Minibinder variants against human replication protein A 14 kDa subunit

The target was the human 14 kDa subunit of replication protein A, the complex that binds single-stranded DNA. Its site combined a largely hydrophobic helical face with neighboring strands and loops bearing aromatic and charged side chains.

Target sequence: VDMMDLPRSRINAGMLAQFIDKPVCFVGRLEKIHPTGKMFILSDGEGKNGTIELMEPLDEEISGIVEVVGRVTAKATILCTSYVQFKEDSHPFDLGLYNEAVKIIHDFPQFYPLGIVQHD

The starting binder had 80 residues, forming a long N-terminal loop and two helices.

Starting sequence: QELIKKNLAAYYAYSEYFGGGTAIEFLKFDMLENYKSLKENYEENKAKGKLTEKQEKEIEYMLRRFEELIKKYKEEYENQ

This is the structural model for those sequences.
């Protein structure tokens, strides 16, 4: 029950500092994989970088758009619990459009208190 | 409050279970649901006189941003 009270927020790199210790979802384009395989860098739809940390080295090649689920560390990196690669062969993913959706979602938190009508 | 909790919990549970592996589905599904919810909430609170002029302008601006985003999504993804 309470596991549903701490949902993952979709964020971009500019929001990392606001989400320390929180579960997040981050989508970006692969820029670099550290030689150890335990860290890689994604750029978001605004071109800002997020650093993804892994508990175990990558055991596959990754490329393109990657969606990461994890928890933001005190260093404002993401400790990855899982990731998914997108296929873009026939239709490129519009990361900029996605980023705009993420920003709009975060621009509206105050409207939920304004009043979805309570049923009593 | 019960309906608000259900809608919000369903949104977050959906995001958690899919892990964002389909960001296209987030754009398609969650964006449209947020727009509908915001619009319905706005219309209701406006009719009840619960909004200031500043709040009305801010909300109408955000609804316009949603509408523009939805239009762009349709042009890019639903014309294939």
């Amino acid at each position: 029950v309470d596991m549903m009270d701490l949902p993952r927020s979709r964020i971009n790199a500019g929001m990392l500092a606001q989400f320390i210790d929180k579960p997040v979802c981050f989508v970006g384009r692969l820029e670099k994989i550290h030689p150890t395989g335990k860290m890689f860098i994604l750029s978001d739809g605004e071109g800002k970088n997020g650093t993804i940390e892994l508990m175990e080295p990558l055991d596959e090649e990754i490329s393109g758009i990657v969606e990461v689920v994890g928890r933001v560390t005190a260093k404002a990196t993401i400790l990855c619990t899982s990731y998914v690669q997108f296929k873009e062969d026939s239709h490129p993913f519009d990361l900029g459009l996605y980023n705009e959706a993420v920003k709009i979602i975060h621009d509206f938190p105050q409207f939920y208190p304004l009043g979805i009508v309570q049923h009593d | 409050q019960e309906l608000i909790k259900k809608n919000l919990a369903a949104y977050y549970a959906y995001s958690e279970y899919f892990g964002g592996g389909t960001a296209i589905e987030f754009l398609k599904f969650d964006m449209l649901e947020n727009y509908k919810s915001l619009k319905e909430n706005y219309e209701e609170n406006k009719a009840k006189g619960k909004l200031t002029e500043k709040q009305e302008k801010e909300i109408e601006y955000m609804l316009r941003r949603f509408e523009e985003l939805i239009k762009k999504y349709k042009e890019e993804y639903e014309n294939q």

Binder helix 1 lay against target Phe86, Phe93 and Tyr98, while helix 2 ran along target Leu97, Ile104, Phe108 and Phe111. The binder's loop reached target Pro7 and Arg8. All structures and binding outcomes here were predicted by computation, and none was measured in an assay. Each trial made one or more swaps in the parent, meaning the best binder up to that point, and was compared with it.

1. The swap p.Ile59Leu, in helix 2, gave a predicted loss. Binder Ile59 had rested against target Phe111, whereas the leucine variant could not be placed reliably on the target. Moving the side chain's branch point may have spoiled the fit in this background, but there were no dependable new contacts to examine. The starting design remained the parent.

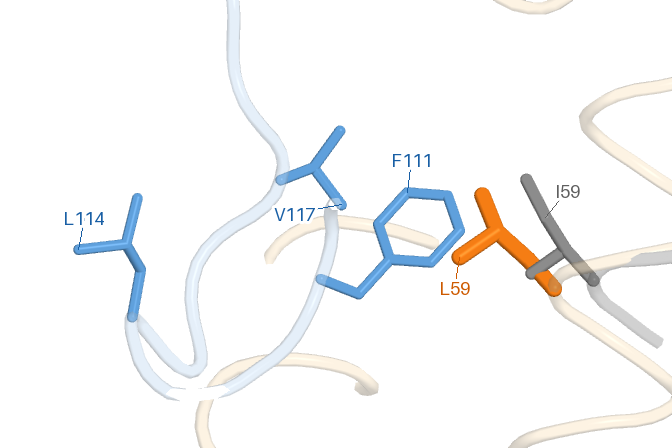
The p.Ile59Leu swap, with the old side chain in gray, the new one in orange, and target Phe111, Leu114 and Val117 in blue. Each close-up shows one of several predicted models, with close polar atoms joined by dashes; the discussion ignores those that don't recur across predictions.

2. Together, p.Ile4Lys and p.Lys5Ile in the loop and p.Ile59Leu and p.Tyr61Glu in helix 2 were computed to be favorable. Binder positions 4, 5 and 61 had lacked stable target contacts. In the repositioned binder, Lys4 remained free, Ile5 grazed target Pro113 and Leu114, and Glu61 lay against target Phe108. Binder Leu59 kept the contact with target Phe111, and binder Glu58 gained a hydrogen bond to target Gln110. Since p.Ile59Leu alone had been unfavorable, its effect probably depended on its companions or was outweighed by them, though no single swap could be credited. All four were carried forward.

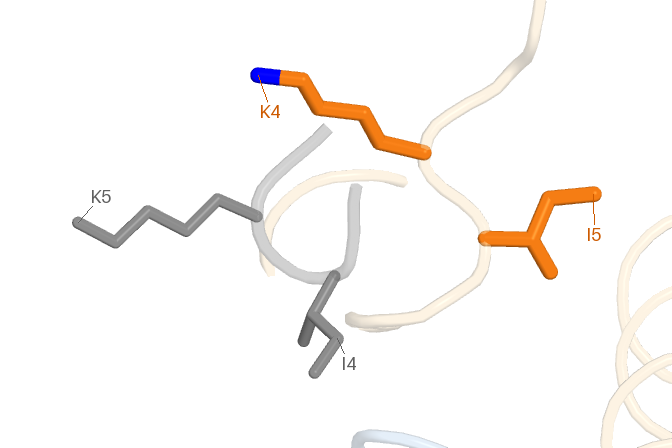
The p.Ile4Lys and p.Lys5Ile swaps, with the old binder overlaid on the new pose and no target residue near enough to draw.

3. In helix 2, p.Glu58Tyr was predicted to diminish binding. The glutamate had hydrogen-bonded to target Gln110 and touched Phe111. Tyrosine lay against target Phe108, Gln110 and Phe111 but made no such bond. The binder moved, separating its Glu61 from target Phe108 and its Met62 from target Ile104. The bulky ring may have cost more in polar bonding and neighboring fit than it returned in packing. The parent was kept.

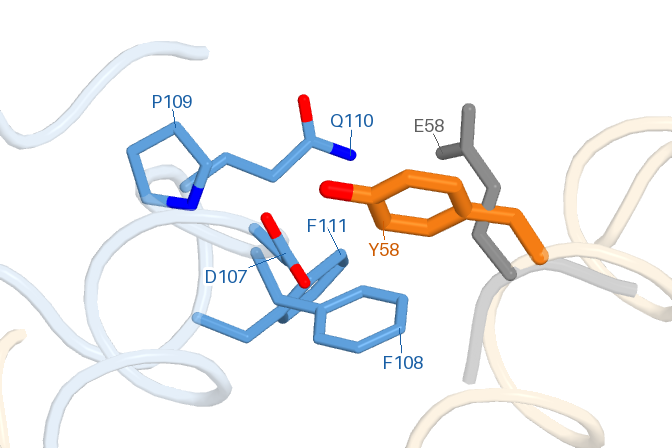
The p.Glu58Tyr swap beside target Asp107, Phe108, Pro109, Gln110 and Phe111.

4. The helix 1 swap p.Asp30Leu produced a large predicted gain. Aspartate had found no lasting partner, whereas leucine settled against target Tyr98. Burying a carboxylate beside a hydrophobic surface is costly, so leucine plausibly removed a penalty while adding nonpolar contact. The binder also resettled: its Tyr11 met target Pro7, and its Tyr12 and Tyr14 formed backbone hydrogen bonds to target Arg10 and Glu67, respectively. Binder Ala23 gave up contacts with target Glu67 and Tyr98. This variant became the parent.

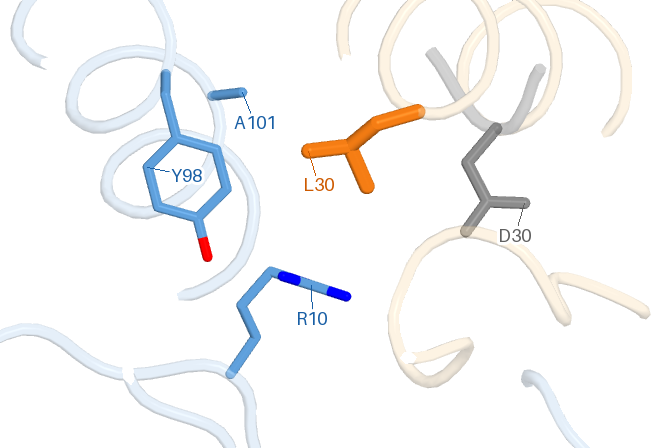
The p.Asp30Leu swap with target Arg10, Tyr98 and Ala101.

5. Combining p.Glu2Ile, p.Tyr11Ile and p.Glu16Asp in the loop with p.Arg65Asn in helix 2 brought a large predicted loss. In the parent, binder Glu2 had been free, Tyr11 had contacted target Pro7 and Tyr112, and binder Glu16 had formed a salt bridge with target Arg8. Binder Arg65 had paired with target Asp107 while lying across Ile104 and Phe108. The variant had no trustworthy bound arrangement. Losing the ring, shortening the acid or removing the positive charge could each have contributed. None of the swaps was kept.

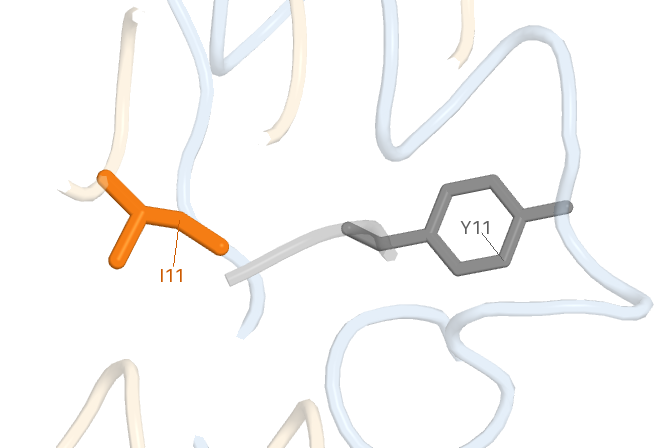
The p.Tyr11Ile swap, with the old binder superimposed on the new pose and no target residue within drawing range.

6. With p.Leu38Val in helix 1, predicted binding was essentially unchanged. Leucine had only skimmed target Tyr112, and the smaller valine sat against target Leu114. The binder's N-terminus gained hydrogen bonds to target Gln118 and Asp120, while binder Leu3 and Ile5 left target Phe111. Either aliphatic side chain appeared adequate at this position, and the parent stayed.

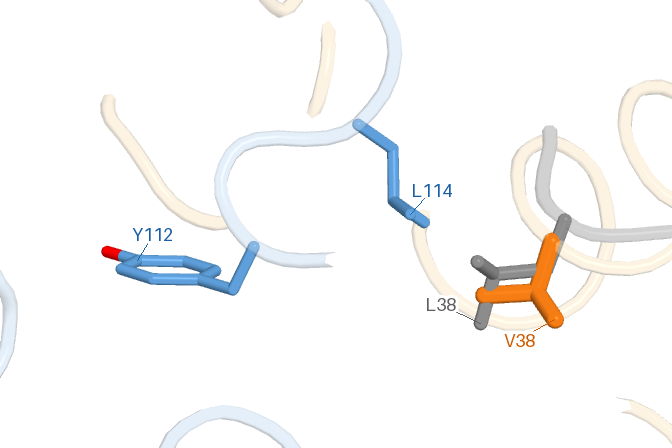
The p.Leu38Val swap near target Tyr112 and Leu114.

7. The swap p.Lys72His, in helix 2, was computed to be neutral. Lysine had leaned on target Leu97, presumably through its long hydrocarbon stem, while histidine only brushed it. Binder Arg65 lost target Phe108, and the binder's loop picked up target Pro113, Ile116 and Val117. The lysine contact therefore seemed either minor or easily compensated. The swap was not retained.

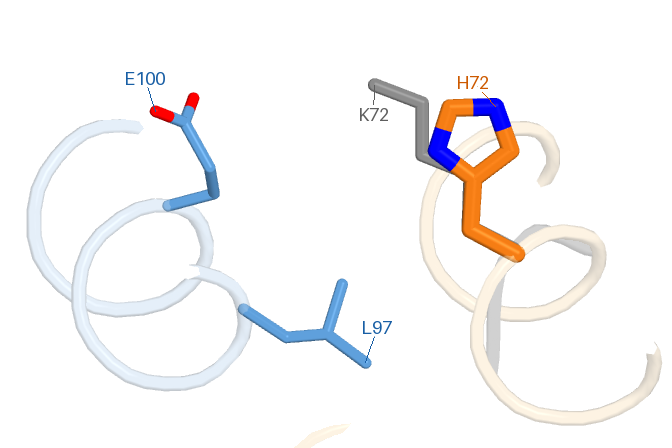
The p.Lys72His swap with target Leu97 and Glu100.

8. In the loop, p.Ala13Asn made little difference to predicted binding. Alanine had sat just within reach of target Arg8, Arg10, Cys25, Glu67 and Val69, and asparagine made firmer contact with Glu67. Other loop contacts were exchanged, as binder Leu8 reached target Asp5 and binder Tyr11 left target Pro7. A modest polar side chain apparently fitted without adding an advantage, so the parent kept alanine.

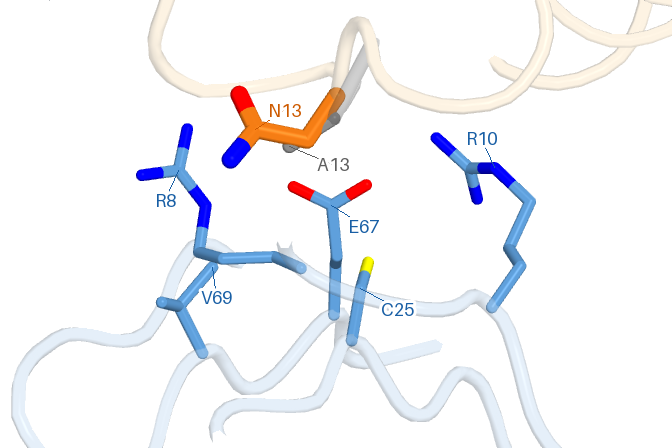
The p.Ala13Asn swap among target Arg8, Arg10, Cys25, Glu67 and Val69.

9. At the same position, p.Ala13Tyr was computed to be unfavorable. Tyrosine kept none of alanine's light contacts, and the binder adopted a different placement. Binder Tyr11 moved from target Pro7 to Arg10, and binder Tyr12 lost its backbone hydrogen bond to that arginine. Given that asparagine had been tolerated, the likely problem was a ring too large for the space. The parent was unchanged.

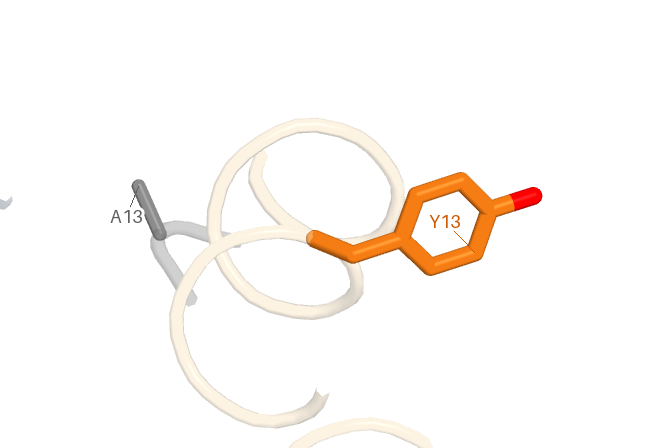
The p.Ala13Tyr swap, with the old binder aligned to the new pose and no target residue close enough to show.

10. The loop swaps p.Tyr12Gln, p.Tyr14Trp and p.Gly20Gln, together with p.Lys72Tyr in helix 2, were predicted to diminish binding. Binder Gln12 kept the backbone bond to target Arg10 and reached target Met3. Binder Trp14 held target Glu67 and Phe86 but lost tyrosine's contact with Val84 and its hydrogen bond to the Lys87 backbone. Binder Gln20 lacked glycine's backbone bond to target Lys87, and binder Tyr72 made only glancing contact with target Leu97. Loosening around target Lys87 was one possible cause, although the swaps were not tested separately. All were dropped.

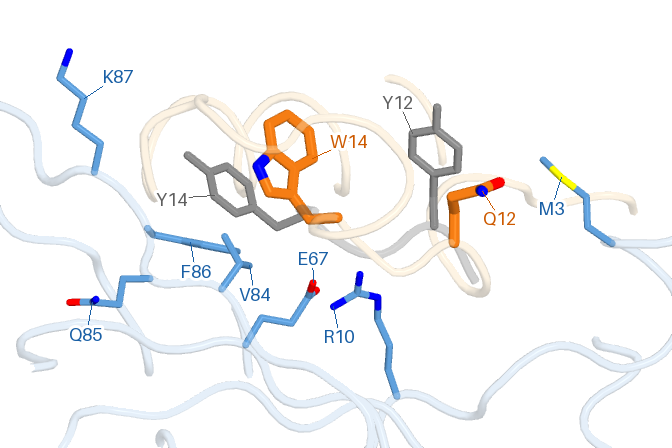
The p.Tyr14Trp and p.Tyr12Gln swaps with target Met3, Arg10, Glu67, Val84, Gln85, Phe86 and Lys87.

11. In helix 1, p.Met31Leu was predicted to boost binding. Both side chains only grazed target Ala101, so direct contact did not explain the result. Elsewhere, binder Tyr11 and Gly21 gained backbone-to-backbone hydrogen bonds with target Arg8 and Lys87, respectively, and binder Thr22 also met Lys87. Binder Tyr77 lost its packing against target Asp94. The less flexible leucine may have steadied the helix and the adjoining loop. The swap was carried forward.

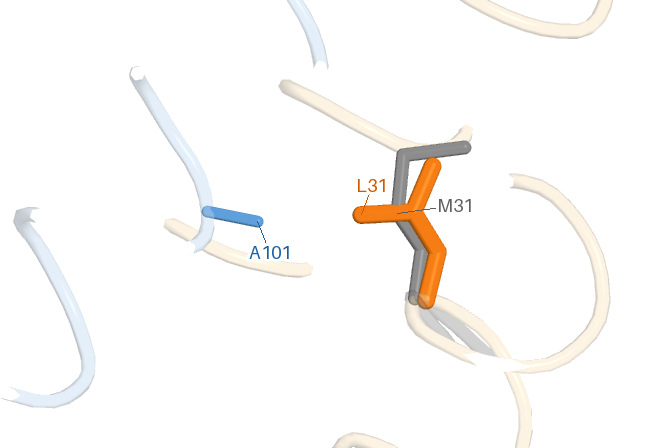
The p.Met31Leu swap beside target Ala101.

12. Introducing p.Glu2Trp, p.Ser15Asp and p.Gly21Trp in the loop and p.Asn34Val in helix 1 left predicted binding about level. Binder position 2, formerly free, now brushed target Asp120. Binder Asp15 stayed against target Val84 but exchanged serine's backbone bond to Glu67 for a hydrogen bond to target Ser82. Binder Trp21 preserved the backbone pairing with target Lys87, which needs no particular side-chain group. Binder Val34 lost asparagine's hydrogen bond to target Tyr112. The effects may have been small or may have canceled, and the parent stood.

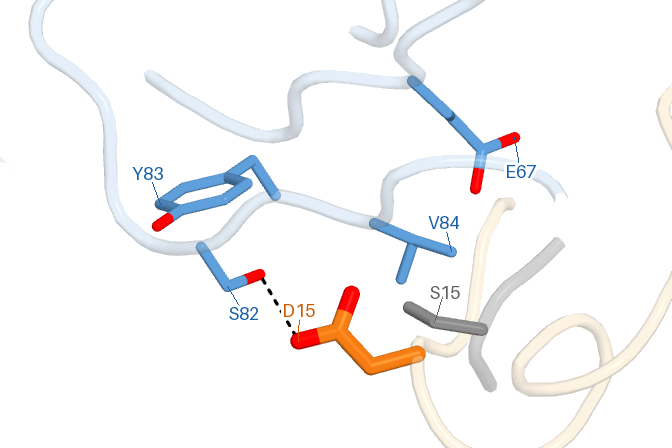
The p.Ser15Asp swap with target Glu67, Ser82, Tyr83 and Val84.

13. The loop swap p.Tyr11Trp yielded neither a predicted gain nor a loss. Tyrosine had contacted target Pro7, Tyr112 and Pro113 and paired with the Arg8 backbone. Tryptophan spread across target Pro7, Arg8, Ser9, Tyr112, Leu114 and Gly115 without that pairing, and binder Met62 lost target Tyr112. The position seemed to accept either aromatic ring, with no net benefit from broader coverage. Tyrosine was retained.

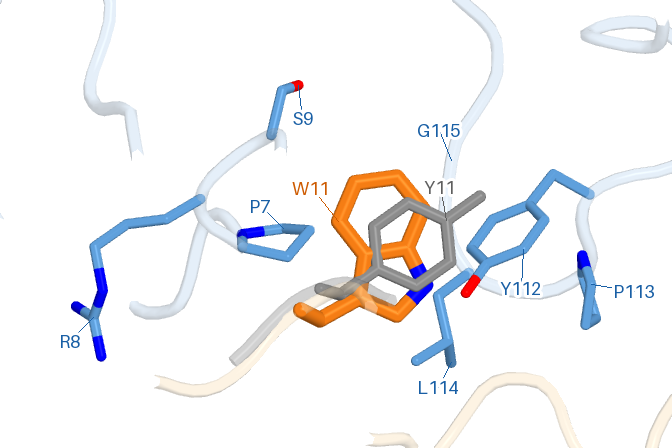
The p.Tyr11Trp swap with target Pro7 to Ser9 and Tyr112 to Gly115.

14. Also in the loop, p.Tyr14Asp was computed to have no appreciable effect. Tyrosine had lain against target Phe86 and made a backbone hydrogen bond to Glu67. Aspartate instead formed a salt bridge with target Arg8, but came close to the like charge of target Asp5. The new attraction may have offset that repulsion and the lost contacts. The swap was not adopted.

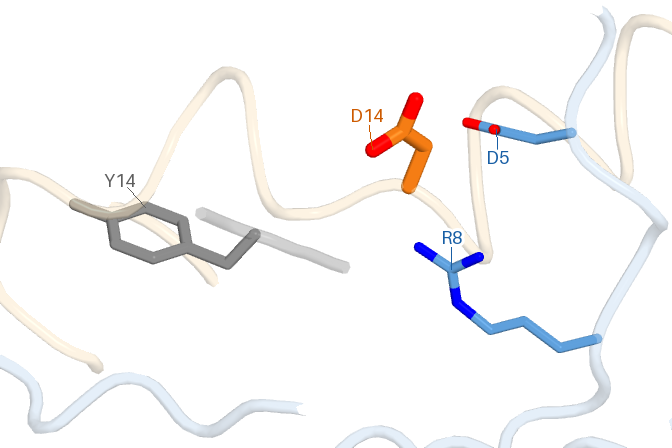
The p.Tyr14Asp swap with target Asp5 and Arg8, and the old binder overlaid on the new pose.

The best design was the variant from trial 11, which carried p.Ile4Lys, p.Lys5Ile, p.Asp30Leu, p.Met31Leu, p.Ile59Leu and p.Tyr61Glu. It showed a large predicted gain over the start, and its interface was modelled with confidence.

Final sequence: QELKIKNLAAYYAYSEYFGGGTAIEFLKFLLLENYKSLKENYEENKAKGKLTEKQEKELEEMLRRFEELIKKYKEEYENQ

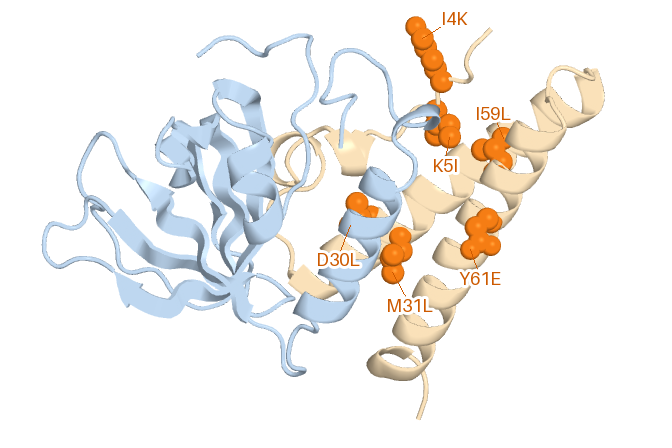
The whole final complex, with the target in pale blue, the binder in pale orange and the side chains that differ from the start as orange spheres.

Overall, the predictions favored nonpolar coverage of the target's hydrophobic face. Binder Ala23, Ile24, Phe26, Leu27 and Leu30 covered the patch formed by target Phe86, Phe93 and Tyr98. Binder Leu59, Met62, Phe66 and Leu69 followed the stretch from target Leu97 to Phe111. Leucines at binder positions 30 and 31 had the clearest support from single swaps, while most of the other residues in this core were never varied. At the rim, the favored designs paired binder Glu58 with target Gln110, binder Glu16 with target Arg8, and binder Arg65 with target Asp107, although the latter two were changed only within a group.

In the binder's loop, the predictions favored a small or modest side chain at position 13 and accepted either aromatic tried at position 11. The best design's loop also made backbone hydrogen bonds to target Arg8, Arg10, Glu67 and Lys87. Binder positions 14, 38 and 72 tolerated the single swaps tried. The predictions argued against aspartate at binder position 30, tyrosine at 13 or 58, and changing the ring at 11 together with the salt-bridging residues.